# A helical minibinder against a DUF1311 domain-containing protein

The surface covered by this binder is a mostly helical face of a DUF1311 domain-containing protein from Pseudomonadota. Aliphatic and aromatic side chains form a hydrophobic patch there, with glutamates, a lysine and a short glycine-rich loop nearby.

Target sequence: MSPIVLMLVLQASAITADDLCYSKALTQLTLNECAAVSLEAADSKLAEFVRTYEARLEPEQLALFRSSQLNWQQFRQAACKFEASGVSGGSAYPMVFAQCLASKSGSRLSELMLLAKCRDGDYACPGHSGVAPNNSFKPNPLRGSA

Starting binder, 90 residues: QNGRPLTDDEREELGFEILALMARFREKVGDALASGDGDPDELRRKLAEADEVTDAAVRALKHPDADGLSDEEIDRAGYDAKSYLEELLA

This is the structural model for those sequences.
Amino acid sequence: MSPIVLMLVLQASAITADDLCYSKALTQLTLNECAAVSLEAADSKLAEFVRTYEARLEPEQLALFRSSQLNWQQFRQAACKFEASGVSGGSAYPMVFAQCLASKSGSRLSELMLLAKCRDGDYACPGHSGVAPNNSFKPNPLRGSA
Amino acid sequence: QNGRPLTDDEREELGFEILALMARFREKVGDALASGDGDPDELRRKLAEADEVTDAAVRALKHPDADGLSDEEIDRAGYDAKSYLEELLA
Repeated sequence: MSPIVLMLVLQASAITADDLCYSKALTQLTLNECAAVSLEAADSKLAEFVRTYEARLEPEQLALFRSSQLNWQQFRQAACKFEASGVSGGSAYPMVFAQCLASKSGSRLSELMLLAKCRDGDYACPGHSGVAPNNSFKPNPLRGSA
Repeated sequence: QNGRPLTDDEREELGFEILALMARFREKVGDALASGDGDPDELRRKLAEADEVTDAAVRALKHPDADGLSDEEIDRAGYDAKSYLEELLA
């Protein structure tokens, strides 16, 4: 099989881990389990990025960011309770609610990744190190190095 | 677990943790059955038991008033189910 044909077949046949879980699910219980795994994965990706992004922030910026994350978490919970309200109290509620939460986490990750892409010289960008002058100059020898 | 009742949001999060653990145990049992590893009747019995524990714990966390359970009993049921599934996966 040519490399080109193999590559096209792999692209057309790609199945995510989520799709494989849902395709095997035979009951609402196992559908709920798939959604819980998807939520865990989305939250882990967001948590990893948040940890690296926080490391770039000055203390006052970090406090503002943590406040925004707390408010976003509260928004996500409230929004998904509303969006899943059509199945509240039903056996599908865990699946629908978890899918909504995972979607919100994915969207938040995309927002933060875009925000973290500071353009050169954009000092208004949070987490901008102000390095344009520092990258052009020698390190400060008085700060010590190990 | 800290001696205070879990909030509704904390109970929902615990329920999702339990469901994710159950998904992993179901996969572990499925792999063992497919490979012929272990006693298939024992594996299916363990899976059915884990299903019942998971379902009971998730229901208790979501419908605390329906079963007449105290907050302590609800939260203990959730933590016990989590620990049970973690031991199955160890």

Nothing here was measured: the structures and the effects on binding were all computed, and are best taken as plausible guesses.

In the starting model, the binder's first helix made most of the contacts. Its F16 lay against target L39, P94, F97 and A98, and its E12 against F97, while binder L19, A20, M22 and A23 covered target E33, A36 and V37. Salt bridges joined binder D9, R24 and R26 to target K81, E40 and E33, respectively. From the second helix, K62 touched target P94, and D51 sat near target E33.

## 1. D55→E

The D55→E mutant was predicted to bind more tightly than the starting design. The aspartate, in the second helix, had no steady partner, whereas the glutamate reached target L29. Binder K62 also picked up a contact with target Y93. The extra methylene presumably let the side chain span the gap with no change in charge. This mutant became the current lead.

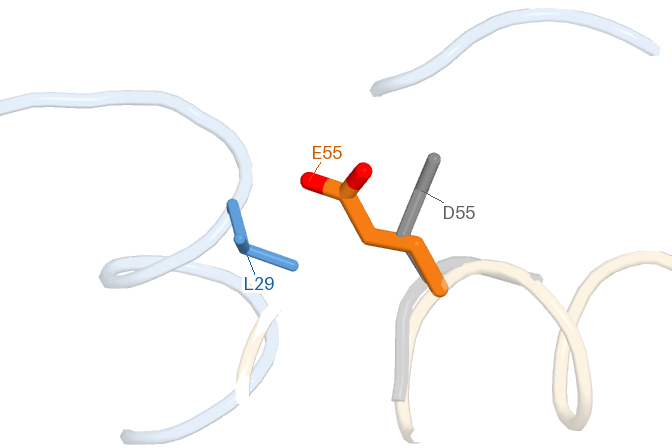
D55→E beside target L29, with the old side chain in gray, the new one in orange and target residues in blue. Dashes in these pictures mark polar contacts in a single prediction; only those that persist from model to model count as bonds in the text.

## 2. E55→I

Once E55→I was made, the predicted interaction was badly undermined. The glutamate had rested against target L29, but with isoleucine the binder could no longer be placed reliably. A hydrophobic residue looks like a natural partner for leucine, yet this one is shorter, β-branched and uncharged, and any of those differences might have mattered. E55 stayed.

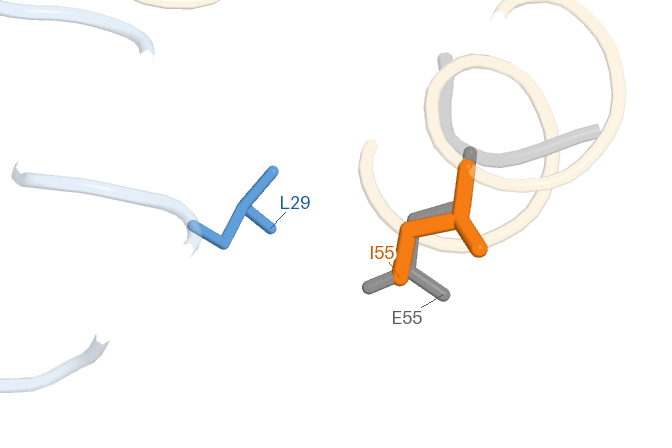
E55→I, shown with target L29.

## 3. F16→N/R24→T

Following F16→N/R24→T, the binder was expected to bind far less tightly than the current lead. F16 had covered the hydrophobic patch and R24 had paired with target E40; the mutant had no convincing docked position. A small polar amide cannot replace an aromatic ring, nor can threonine form a salt bridge, so either mutation could have been responsible. Neither was kept.

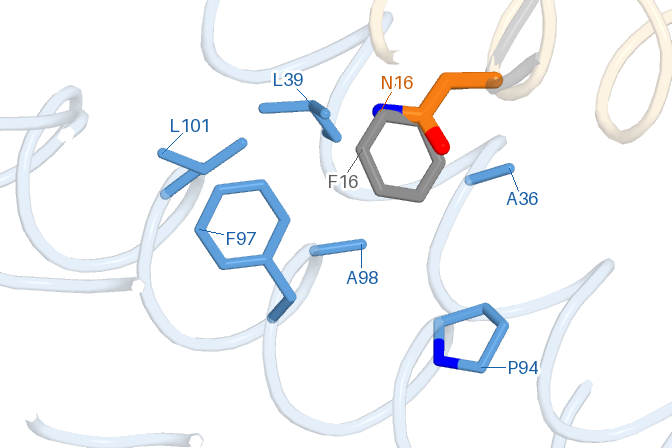
F16→N laid onto the earlier design's pose, among target A36, L39, P94, F97, A98 and L101.

## 4. K62→R

For predicted binding, K62→R was beneficial. In the current lead, this second-helix lysine had leaned on target Y93. Arginine lay against both Y93 and P94 and donated a hydrogen bond to the backbone of target G90. Its flat guanidinium group probably suited a spot where rings and loop backbone lie close together. R62 joined E55 in the current lead.

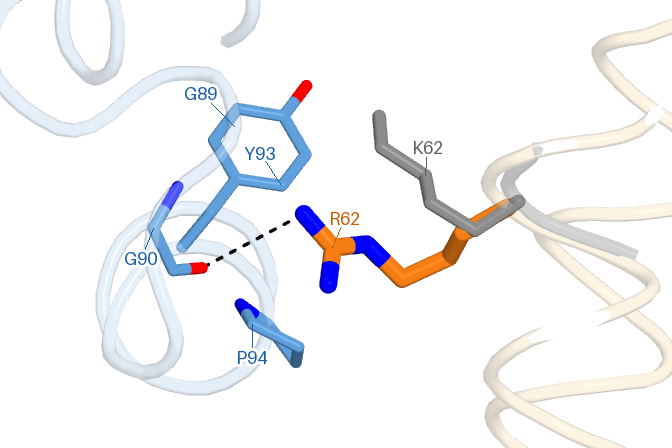
K62→R with target G89, G90, Y93 and P94.

## 5. E12→I

Set against the current lead, E12→I came out about equivalent in predicted binding. Isoleucine touched target F97, as the glutamate had. Elsewhere, binder D9 gained a contact with target Q77 and binder F16 with target L101, to no evident advantage. A more hydrophobic neighbour for F97 apparently added little, and E12 was retained.

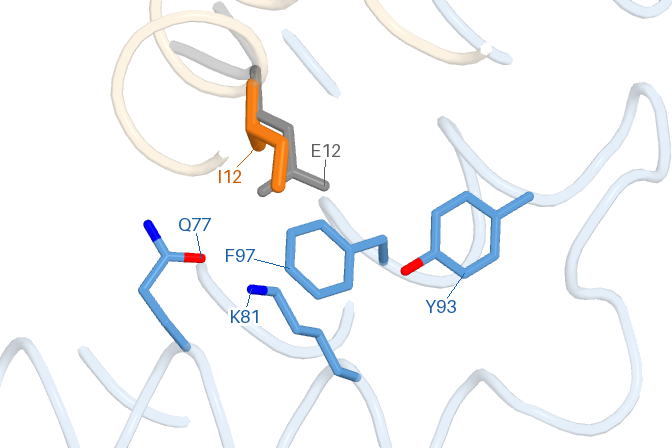
E12→I with target Q77, K81, Y93 and F97.

## 6. E12→P/R24→K

When E12→P/R24→K was introduced, computed binding went down sharply. Binder E12 had touched target F97 and binder R24 had bridged to target E40, but the mutant gave no trustworthy complex to compare. Proline lacks the amide hydrogen that a helix needs, which makes it the natural suspect. However, lysine also differs from arginine in reach and hydrogen bonding, and the two effects were not separated. The pair was dropped.

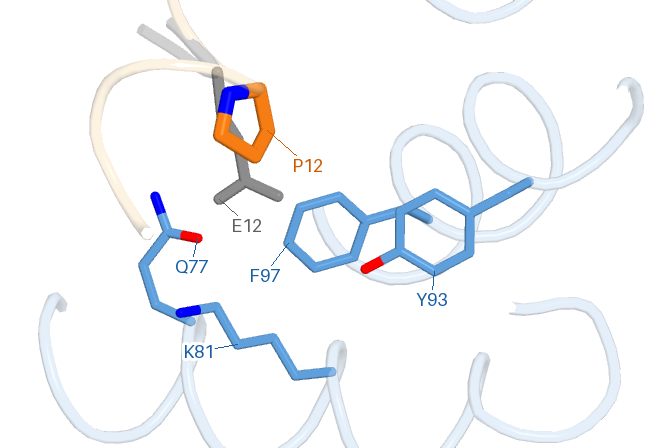
E12→P with target Q77, K81, Y93 and F97.

## 7. M22→F/P40→D

The M22→F/P40→D mutant was predicted to bind much less tightly than the current lead. Binder M22 had rested on target E33, while binder P40, in the second helix, had no lasting contact with the target. The mutant's placement was too uncertain for contacts to explain the loss. A rigid ring may have crowded the interface, or replacing the proline may have disturbed the binder's own fold. Both mutations were discarded.

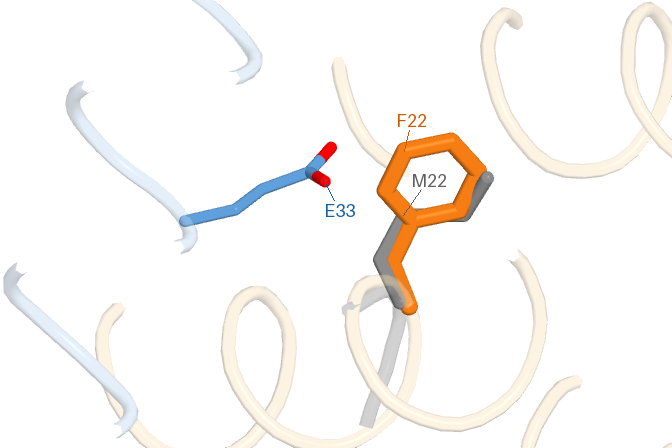
M22→F laid onto the earlier design's pose, next to target E33.

## 8. R26→T

With R26→T in place, the modelled interaction was greatly weakened. The arginine, in the first helix, had lain against target T30 and formed a salt bridge with E33. The mutant docked differently, with its T26 against target L62, A63 and R66 and hydrogen-bonded to the last of these. That shift suggests the long, positive side chain had helped hold the binder on its original site. R26 was kept.

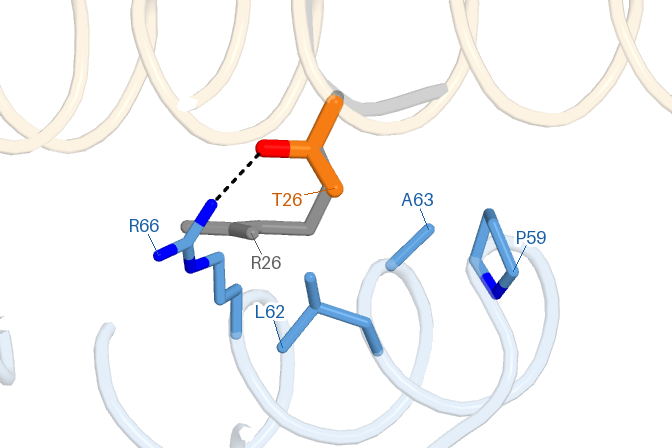
R26→T with the old binder laid onto the new pose, near target P59, L62, A63 and R66.

## 9. F16→Y

After F16→Y, the binder was expected to hold the target less tightly. Tyrosine kept the contacts with target L39, P94, F97 and A98, added A36, and hydrogen-bonded to the backbone of P94 and A98, so the contacts alone did not explain the decline. Perhaps stripping water from a hydroxyl and fitting it into a hydrophobic patch cost more than those bonds repaid. Phenylalanine remained.

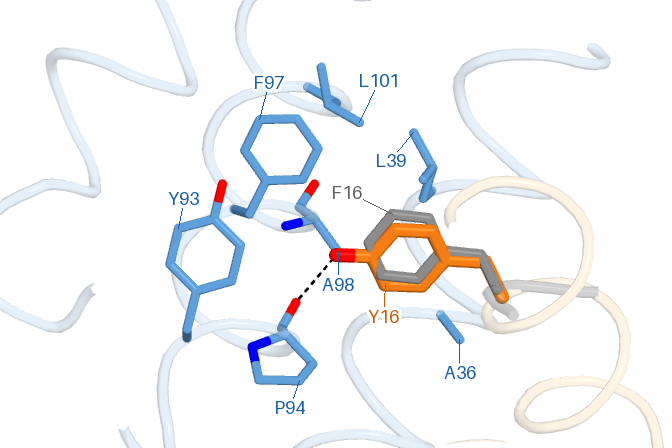
F16→Y among target A36, L39, Y93, P94, F97, A98 and L101.

## 10. D51→E

For modelled binding, D51→E was highly beneficial. The aspartate had held its negative charge close to that of target E33, whereas the glutamate settled against target L29. Binder F16 gained a contact with target L101, and binder A20 lost one with target A36. The longer side chain plausibly eased the repulsion while adding packing. The current lead now carried E51, E55 and R62.

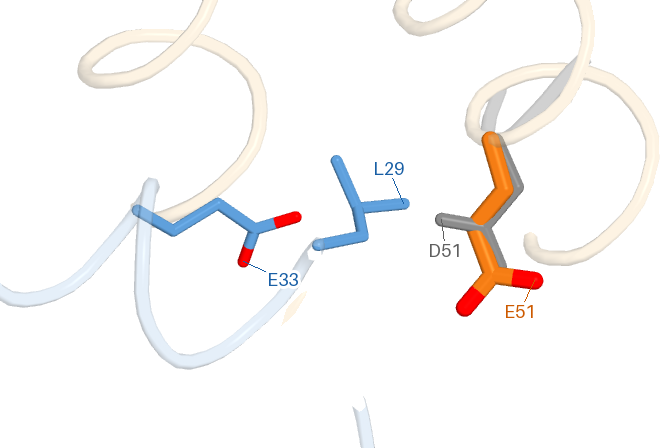
D51→E with target L29 and E33.

## 11. A23→K/E51→L

Compared with the current lead, A23→K/E51→L was far weaker in predicted binding. Binder A23 had sat against target E33 and binder E51 against target L29, and no dependable arrangement emerged for the mutant. Lysine might have been too large for the alanine's space despite its complementary charge, or leucine a poor substitute for the long polar glutamate. Neither was tested alone, and neither went forward.

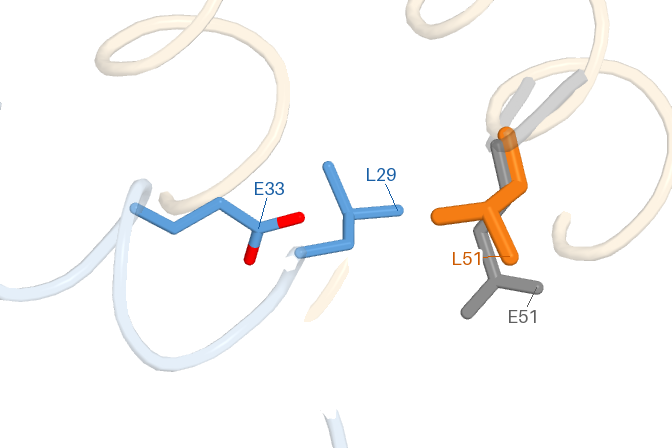
E51→L laid onto the earlier design's pose, with target L29 and E33.

## 12. R62→F/H63→Q

Once R62→F/H63→Q was made, the predicted interaction was strengthened. Phenylalanine gave up the arginine's hydrogen bond to target G90 but stayed against Y93 and P94, both suitable partners for an aromatic ring. In the adjoining binder loop, histidine had only grazed target G89; glutamine rested on it and hydrogen-bonded to the backbone of G89 and G90. Binder E12 also gained a salt bridge with target K81.

The two new residues appeared to divide the packing and hydrogen bonding that arginine had done alone, though neither can be credited separately. Both entered the current lead.

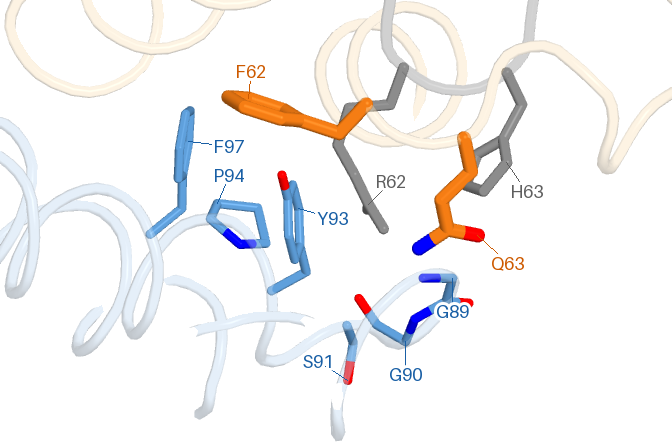
R62→F/H63→Q with target G89, G90, S91, Y93, P94 and F97.

## 13. E12→Q

Following E12→Q, the binder was expected to bind about as tightly as the current lead. The neutral amide kept the contact with target F97 and lost the salt bridge to K81. That bridge therefore seemed to be worth little, possibly because binder D9 already paired with the same lysine. The mutation was not adopted.

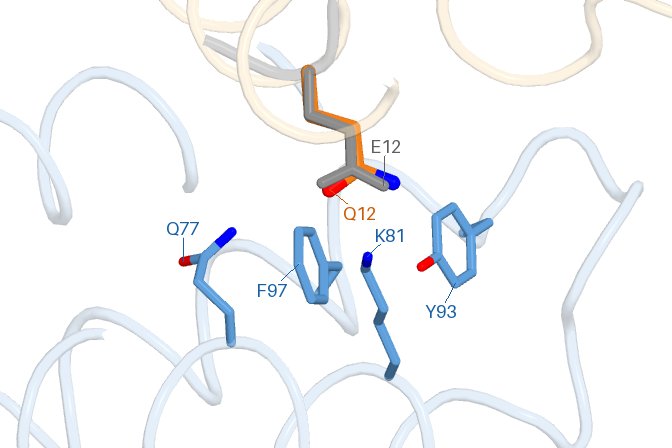
E12→Q with target Q77, K81, Y93 and F97.

## 14. E12→M

For computed binding, E12→M was essentially inconsequential. Methionine traded the salt bridge for packing against target K81 and Y93 while still touching F97, and binder Q63 lost its packing against target G89. These changes may have cancelled, or each may have been small. The current lead was unchanged.

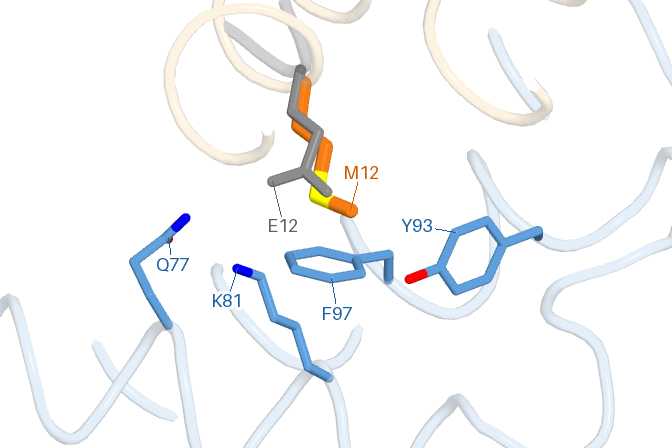
E12→M with target Q77, K81, Y93 and F97.

## 15. M22→V

Beside the current lead, M22→V was roughly equivalent in predicted affinity. Valine touched target E33 just as methionine had, suggesting that this contact did not require a long side chain. M22 was left in place.

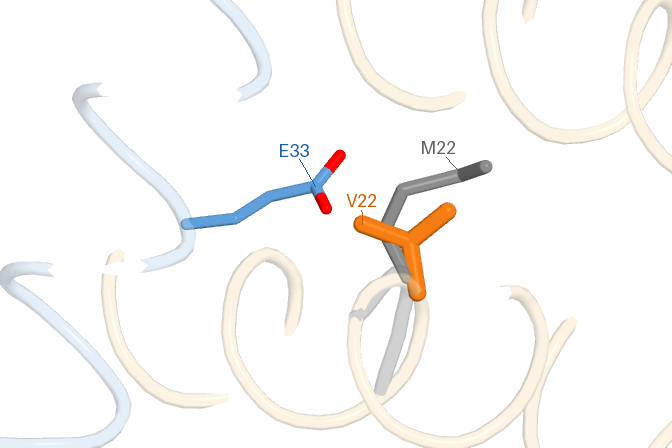
M22→V next to target E33.

## 16. R26→V

When R26→V was made, predicted binding went down. Valine lost the arginine's contact with target T30 and its salt bridge to E33, which it now merely brushed. Binder E55 also came away from target L29. As with threonine, a short neutral side chain seemed unable to replace the reach and charge of arginine, so R26 stayed.

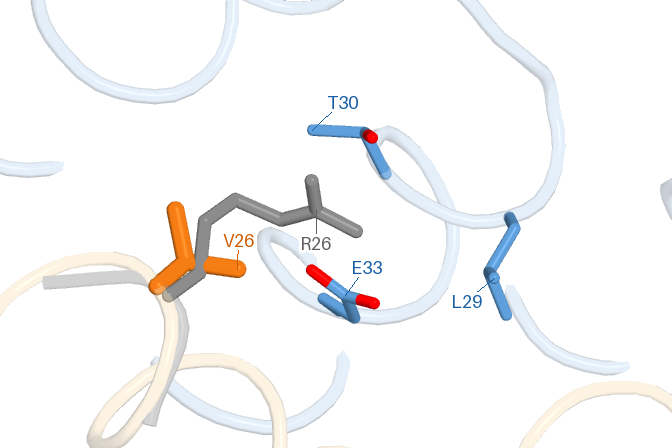
R26→V with target L29, T30 and E33.

## What this target wants from a binder

The best design overall was mutant 12, which differed from the start by D51→E/D55→E/K62→F/H63→Q. It was predicted to bind far better than the starting design, and its interface was modelled with confidence.

Final sequence: QNGRPLTDDEREELGFEILALMARFREKVGDALASGDGDPDELRRKLAEAEEVTEAAVRALFQPDADGLSDEEIDRAGYDAKSYLEELLA

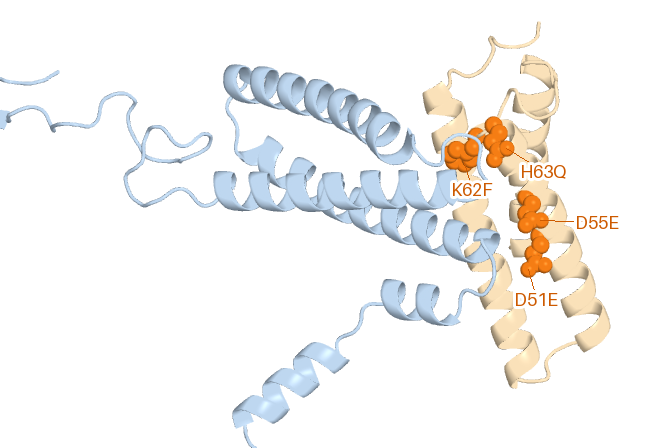
The whole final complex, with the target in pale blue, the binder in pale orange and the side chains that differ from the start as orange spheres.

On the binder's first helix, the predictions favored phenylalanine at 16 for the target's hydrophobic patch and arginine at 26 for target T30 and E33. Binder D9 and R24 supplied further salt bridges, and L19 and A23 close packing, though none of these was tested alone. On the second helix, glutamate was preferred to aspartate at both 51 and 55, where it reached target L29. Binder F62 and Q63 were favored as a pair, offering a ring to target Y93 and P94 and an amide to the backbone of G89 and G90.

Binder position 12 accepted glutamate, isoleucine, glutamine or methionine, and position 22 accepted valine. The predictions argued against a hydroxyl on the ring at 16, short neutral residues at 26 and isoleucine at 55. Asparagine at 16, proline at 12, phenylalanine at 22, lysine at 23, threonine or lysine at 24, aspartate at 40 and leucine at 51 also warrant caution, although each fared badly only as part of a double mutant.